# A minibinder against a Planctomycetota ferredoxin

A tryptophan on one of the target's strands is the landmark of this site, lying near a loop bearing aliphatic side chains and across from a stretch rich in lysine and arginine. The target is a ferredoxin from Planctomycetota, possibly a single domain of it, and the binder is an 85-residue miniprotein.

Target sequence: MKDVKNGKPEVASAAKKAVKLGFGRSSHVLVICMDRKTGKCCKGEAMAEAWKHLKTRCRELRKAGHAPVIRIKSACLDICKAGPIIGVLPDDVWYGFCTPAVIDRIFDEHLAKGDIVNEYVIASNQQTS

Starting binder: GKYLENEDEFPLPGAKDLSDLTPEERERVEVYIAIALAAINQAYEKLGYEPVTLEQAEELEVGLDKDDPLDVEIVMRFKPKRKKN

Co-folded model of the target and the binder:
Amino acid sequence: MKDVKNGKPEVASAAKKAVKLGFGRSSHVLVICMDRKTGKCCKGEAMAEAWKHLKTRCRELRKAGHAPVIRIKSACLDICKAGPIIGVLPDDVWYGFCTPAVIDRIFDEHLAKGDIVNEYVIASNQQTS
Amino acid sequence: GKYLENEDEFPLPGAKDLSDLTPEERERVEVYIAIALAAINQAYEKLGYEPVTLEQAEELEVGLDKDDPLDVEIVMRFKPKRKKN
Repeated sequence: MKDVKNGKPEVASAAKKAVKLGFGRSSHVLVICMDRKTGKCCKGEAMAEAWKHLKTRCRELRKAGHAPVIRIKSACLDICKAGPIIGVLPDDVWYGFCTPAVIDRIFDEHLAKGDIVNEYVIASNQQTS
Repeated sequence: GKYLENEDEFPLPGAKDLSDLTPEERERVEVYIAIALAAINQAYEKLGYEPVTLEQAEELEVGLDKDDPLDVEIVMRFKPKRKKN
């Protein structure tokens, strides 16, 4: 019997449950940075448009039988420019200027084929020391 | 017209507290939230922020699609603190 003495390993347990739900190695989590209150990242209309389009594309992938893609609307990530900003995890690639057209490229190229859309990358995963 | 609307007519009907979910829906939502939290903390680590816990969320909303139970929407908002190194 396993007991949860520290109460913190739930993240690892959640990962196992995610695999059971079909979030295998092809699953991605998209974090969209939504700083509408300060306006420094981008205007609220562009932000709402990006979120709506992201929702549409996630649903299309799911209906086509792909592993689910989780989309997260996050408040400011303190980048403060080049919005809308979308981070693709676990890949740790961050895109800026994410209009619906850029989102389509992220889905069609990065998520579907593994091809990073280099033109819009503002940060990518390289371990920092 | 809207200047300060609930930004995207993004309704999260019936999921503000988890008590409105069936047991199957609740298990699924908890998994999604855990994955989302882990993903956000991976991003925060890259950006030099201290990790956050779910209890620190200033906003947490979850939406479920009744026609596609694997289509889960999550809205999370935190105010993370920078690491001191």

All structures and outcomes here were computed, and no affinity was measured. The starting binder laid its first helix across a largely nonpolar face of the target and paired its second strand with the target strand around K73. Each mutant was compared with the parent sequence, meaning the best design up to that point. Edits always refer to the binder.

## The N-terminal loop, first helix and pairing strand

D8W + K46N left predicted binding about the same. Binder D8 had touched target W51 and formed a salt bridge with K73, whereas the tryptophan lay against target R36. At the helix position, asparagine kept contact with target D92 and hydrogen-bonded to it and to N125, replacing the lysine's bond to the S124 backbone. These exchanges may have balanced out, and neither edit was kept.

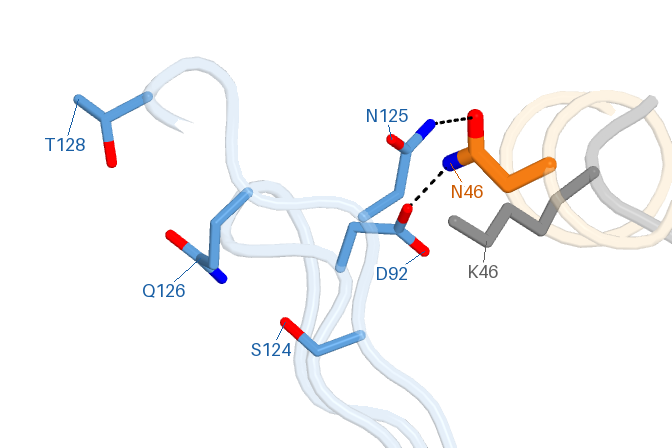
K46N near target D92, S124 and N125, with the old side chain in gray, the new one in orange and target residues in blue. In every panel, a dashed line is a polar contact in that particular model; the text follows the consensus of the predictions, so the two can differ.

F10Y + E73Q made no real difference to computed binding and was set aside. The tyrosine reached target R36, where the loop phenylalanine had had no steady partner. Glutamine gave up the glutamate's salt bridges to target K55, R59 and R71 and hydrogen-bonded to K73. Binder D68 picked up R59, which may have softened the loss.

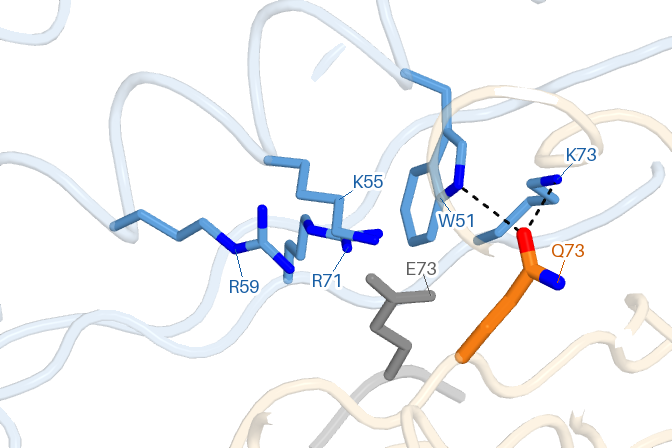
E73Q among target W51, K55, R59, R71 and K73.

The calculation was indifferent to E7M + Q42G + V75A, so the parent sequence stayed. Methionine lost the salt bridge to target R36, glycine removed a marginal contact near L89, and alanine only grazed the K73 side chain that valine had rested on. The binder shifted, and its R77 met target K37. The lost contacts seemed dispensable in this combination.

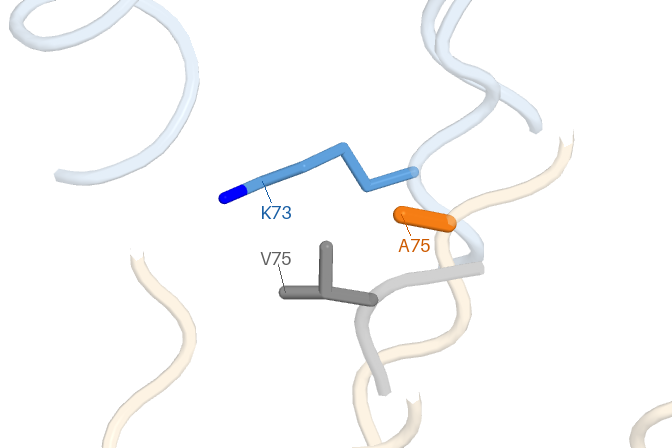
V75A beside target K73.

I35M + Y49N ranked level with the parent sequence and was not adopted. In a shifted pose, the longer helix side chain kept target I70 and also reached F23, while asparagine lost the tyrosine's hydrogen bond to target D78. A nonpolar gain may have offset a polar loss.

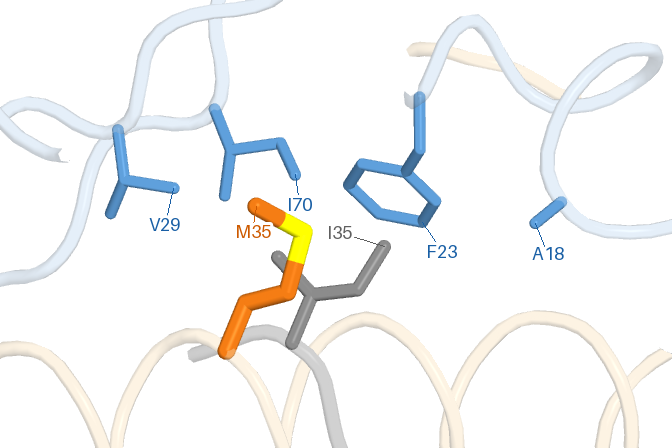
I35M near target A18, F23, V29 and I70.

E73D alone did not move predicted binding appreciably, and the glutamate stayed. The shorter acid on the binder's strand held its salt bridges to target K55 and R71, lost the one to R59, and touched W51 as the pose adjusted.

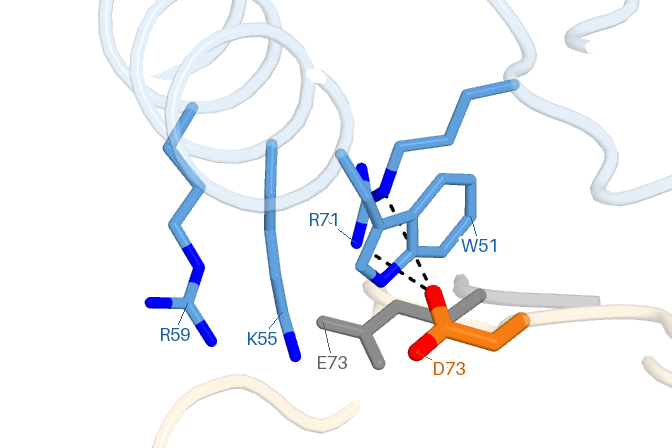
E73D with target W51, K55, R59 and R71.

With D8F + Q42L, computed binding was again essentially unchanged, and nothing was carried forward. Phenylalanine found no steady partner in place of the aspartate's contacts with target W51 and K73, and leucine merely brushed target L89. The added hydrophobic surface apparently had little to bury against.

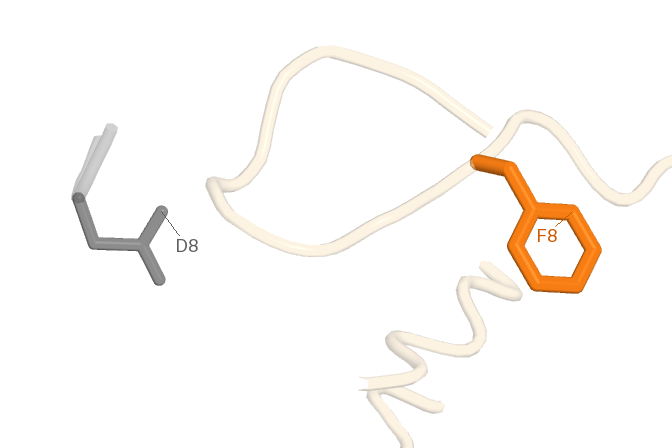
D8F, with the old binder laid onto the new pose and no target residue close enough to be drawn.

## The first helix and the loop before the pairing strand

L47F + L70N was predicted to strengthen binding and became the parent sequence. At the end of the binder's helix, leucine had hardly reached target L77, but phenylalanine lay against I79 and W94. The loop asparagine kept target R62 and let go of P68. The pose shifted, bringing binder Q42 onto target L89. An aromatic ring filling a nonpolar patch is the likeliest explanation, though the two edits were not tested apart.

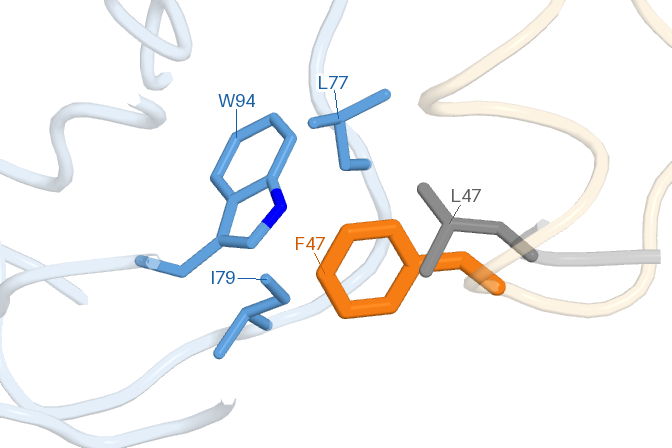
L47F beside target L77, I79 and W94.

D17E + L60N + D65E ranked worse and was dropped. Binder positions 17 and 60 had no steady target contact before or after. The longer acid at 65 kept its salt bridge to target R59 and added K55, but the binder moved and its M76 lost a backbone hydrogen bond to target K73. Poorer strand pairing may have outweighed the extra charge pair.

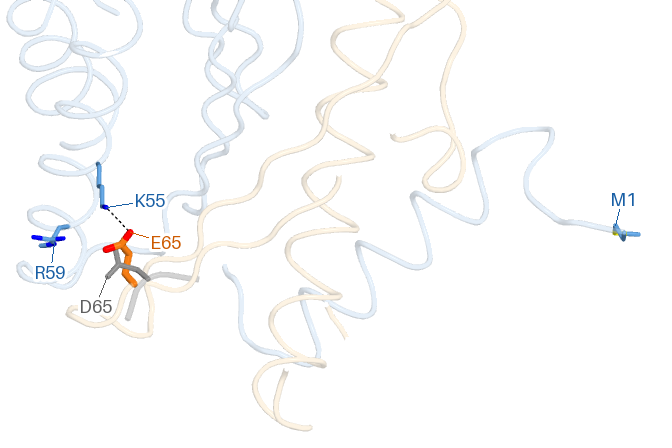
D65E with target M1, K55 and R59.

A39R + F47E was strongly disfavored by the calculation and was discarded. No reliable pose emerged, so the new contacts are unknown. In the parent sequence, binder A39 sat against target V29, and F47 against I79 and W94. Both edits put charge where nonpolar surfaces had met, and arginine also needs far more room than alanine.

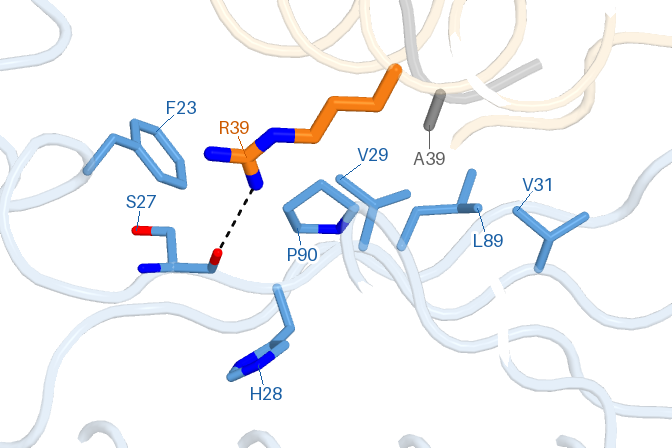
A39R near target F23, V29, V31, L89 and P90.

Computed binding went down with E27Q + F47E + V75T, which was also rejected. Again the binder could not be placed with confidence. Its E27 had had no steady partner, and V75 had lain on target K73. The edit shared with the previous mutant was F47E, which makes an acid facing target I79 and W94 the main suspect.

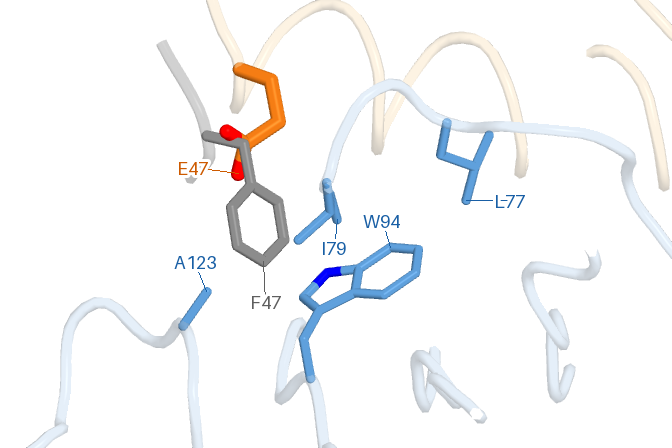
F47E near target L77, I79, W94 and A123.

E30M + F47I was expected to hurt binding, so the parent sequence stood. Methionine lost the glutamate's faint contact with target V11. In a shifted pose, isoleucine touched target L77 but neither I79 nor W94. Together with the original leucine, this suggested that nonpolar character alone was not enough at position 47, and that the ring's reach mattered.

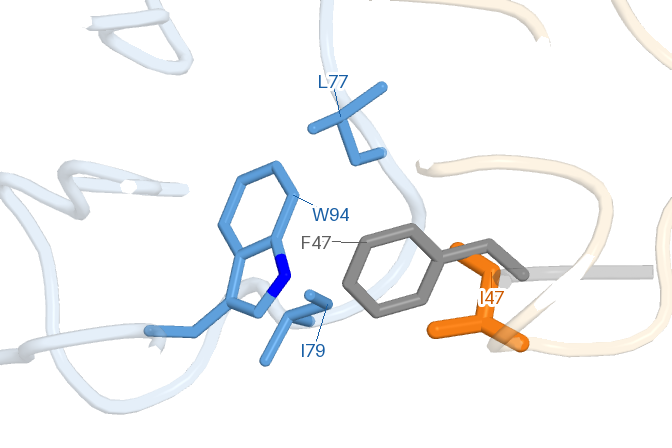
F47I beside target L77, I79 and W94.

## The binder's loops and the middle of the helix

The calculation favored G14L + L18D + N70K, and all three edits entered the parent sequence. Binder positions 14 and 18 made no steady target contact in either form, and lysine lay against target R62 as asparagine had. The pose shifted and some contacts disappeared, including a backbone hydrogen bond from binder M76 to target A75. The contacts did not explain the gain.

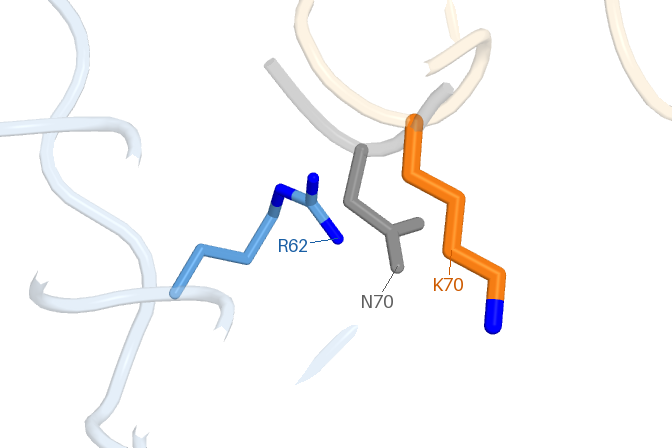
N70K beside target R62.

A36Q + D68E + R77K was predicted to weaken binding sharply and was not kept. The model gave no trustworthy pose. Previously, binder A36 had rested on target I72, D68 had paired with R62, and R77 had touched A75. The two loop edits preserved charge, so a larger, polar glutamine in the helix's nonpolar face was the more plausible cause, though it was not isolated.

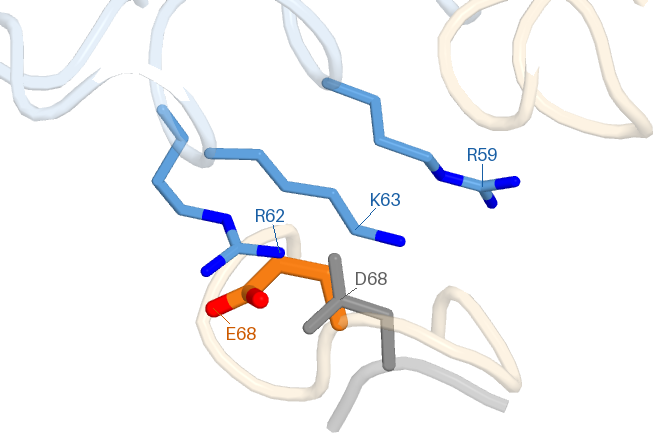
D68E near target R59, R62 and K63, with the variant laid onto the earlier design's pose.

Y49F had little effect on computed binding, and the tyrosine remained. Removing the hydroxyl from this binder loop residue cost the hydrogen bond to target D78 and left the ring only skimming L77 and D78. That bond appeared to contribute little.

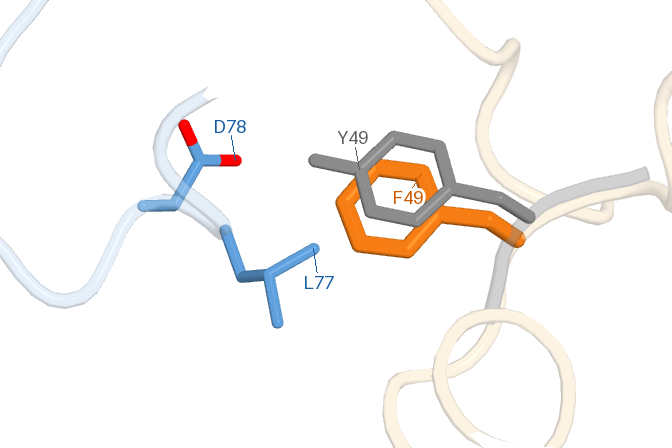
Y49F beside target L77 and D78.

A36L + R82N ranked worse and went no further. Leucine touched target V31 and S74 as well as I72, but the binder shifted: its I35 moved from target I70 to I72, and its A39 left V29 and L89. The loop asparagine lost the arginine's salt bridge to target D78. As with glutamine, extra bulk at 36 may have unseated the helix, although the lost charge pair could also have mattered.

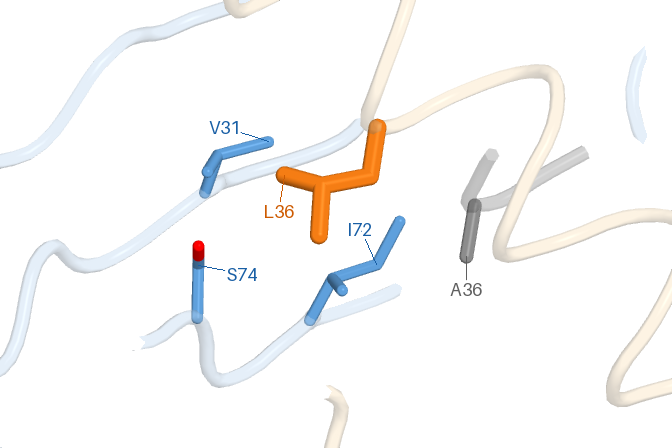
A36L against target V31, I72 and S74.

## The pairing strand, flanking loops and start of the helix

Predicted binding fell with E27K + I74L, and the pair was dropped. In this parent sequence, binder E27 formed a salt bridge with target K17, and the lysine replacing it made no steady contact. Leucine kept the strand's backbone hydrogen bond to target K73. The pose shifted and binder R28 left target L21, so repulsion by K17 may have loosened this end of the helix.

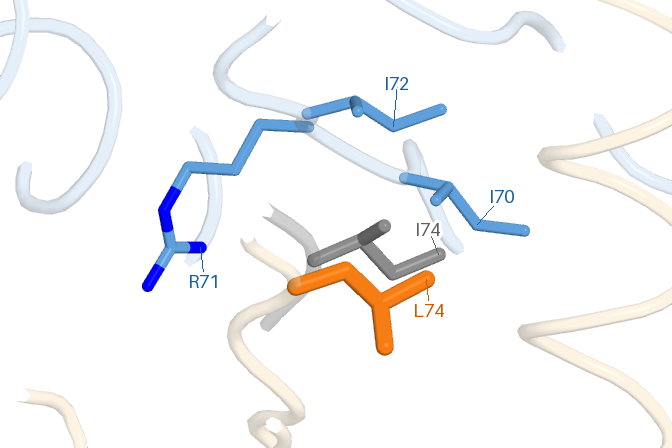
I74L near target I70, R71 and I72.

E73D, tried again on the newer background, was expected to help binding and joined the parent sequence. Both acids formed salt bridges with target K55 and R71. As the pose shifted, binder R77 gained target M34 and S74, and binder D68 touched R59, while binder D71 lost its salt bridge to that arginine. The shorter side chain may have let the strand settle differently. Since the same edit had been neutral earlier, its benefit seemed to depend on context.

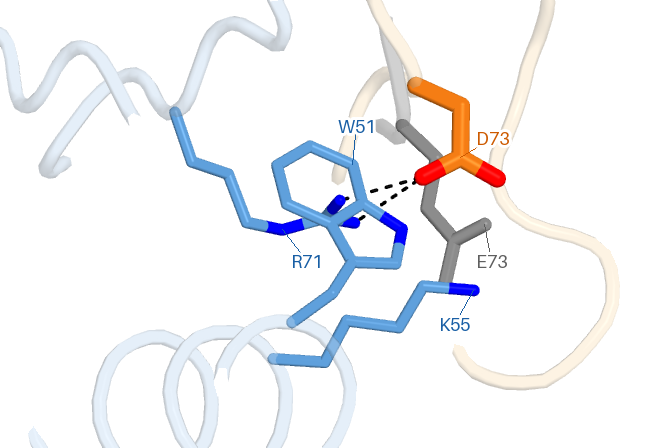
E73D with target W51, K55 and R71.

Computed binding went up with E7P + K79E, and both edits were carried forward. Binder position 7 had no steady target contact before or after. Glutamate at 79 lay against target R36, where lysine had found no partner. In the adjusted pose, binder Y49 touched target L77 and hydrogen-bonded to its backbone, and binder I40 moved from target I72 to V31. Reversing a charge beside an arginine plausibly helped, though no salt bridge was seen and the proline may have contributed.

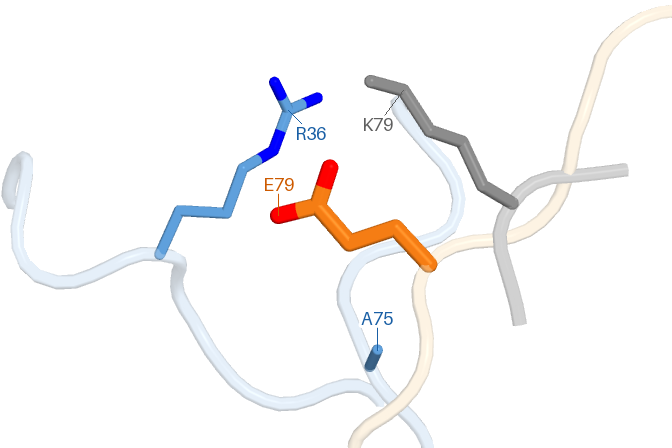
K79E near target R36 and A75.

D17P + Y32M + A34D ranked far worse and was rejected. Binder position 17 remained out of contact. Methionine kept target I70 but lost the tyrosine's contact with F23, and aspartate barely reached target K17. The binder shifted, its E27 leaving target K17 and its Q42 leaving P90. Losing the aromatic contact may have mattered, as may placing aspartate, a poor helix former, within the helix.

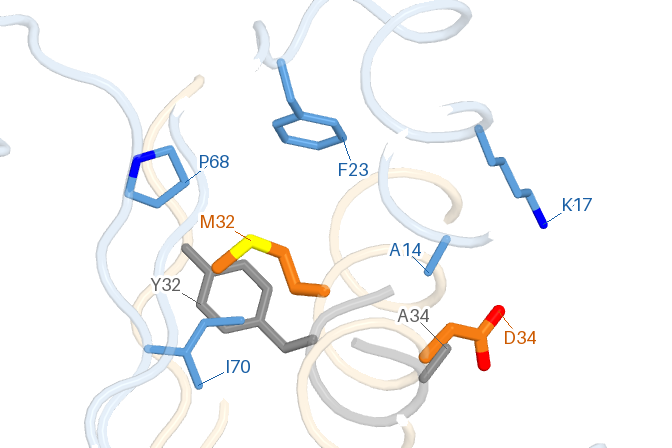
Y32M and A34D near target A14, K17, F23, P68 and I70.

## The whole interface

The best design was the E7P + K79E mutant, which carried E7P + G14L + L18D + L47F + L70K + E73D + K79E relative to the start. It ranked far better than the starting binder in the calculation, and its interface was predicted with confidence.

Final binder: GKYLENPDEFPLPLAKDDSDLTPEERERVEVYIAIALAAINQAYEKFGYEPVTLEQAEELEVGLDKDDPKDVDIVMRFEPKRKKN

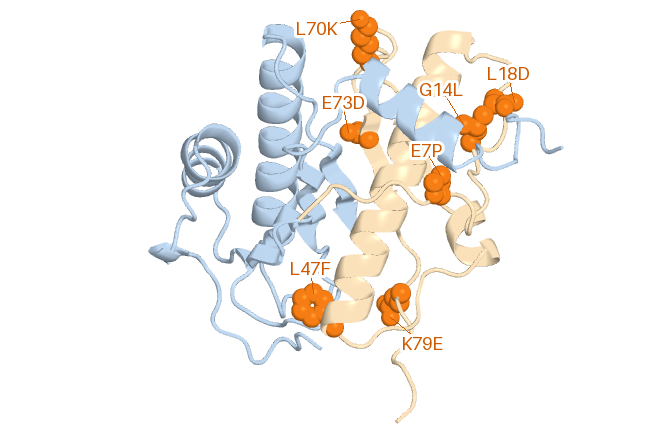
The final complex, with the target in pale blue, the binder in pale orange and side chains that differ from the start as orange spheres.

The predictions favored a helix with a closely fitted nonpolar face. Binder V31, Y32 and I35 covered the patch formed by target A18, L21, F23 and I70. Small alanines suited binder positions 36 and 39, facing target I72, V29 and L89. At position 47 the preferred residue was phenylalanine, reaching target L77, I79 and W94.

Beside the helix, the predictions favored strand pairing, with the backbones of binder I74 and M76 bonded to target K73 and A75. Acids at binder positions 65, 68, 71 and 73 met target K55, R59, R62, K63 and R71, with aspartate preferred at 73 in the later background. Glutamates at binder 27 and 79 suited target K17 and R36, while binder K46 and R82 paired with target D92 and D78.

The changes to avoid, by these predictions, were bulk at binder positions 36 and 39, an acid or a smaller aliphatic residue at 47, lysine at 27, and possibly the loss of the ring at 32. Most of these inferences came from combined edits, so they are less certain for any single position.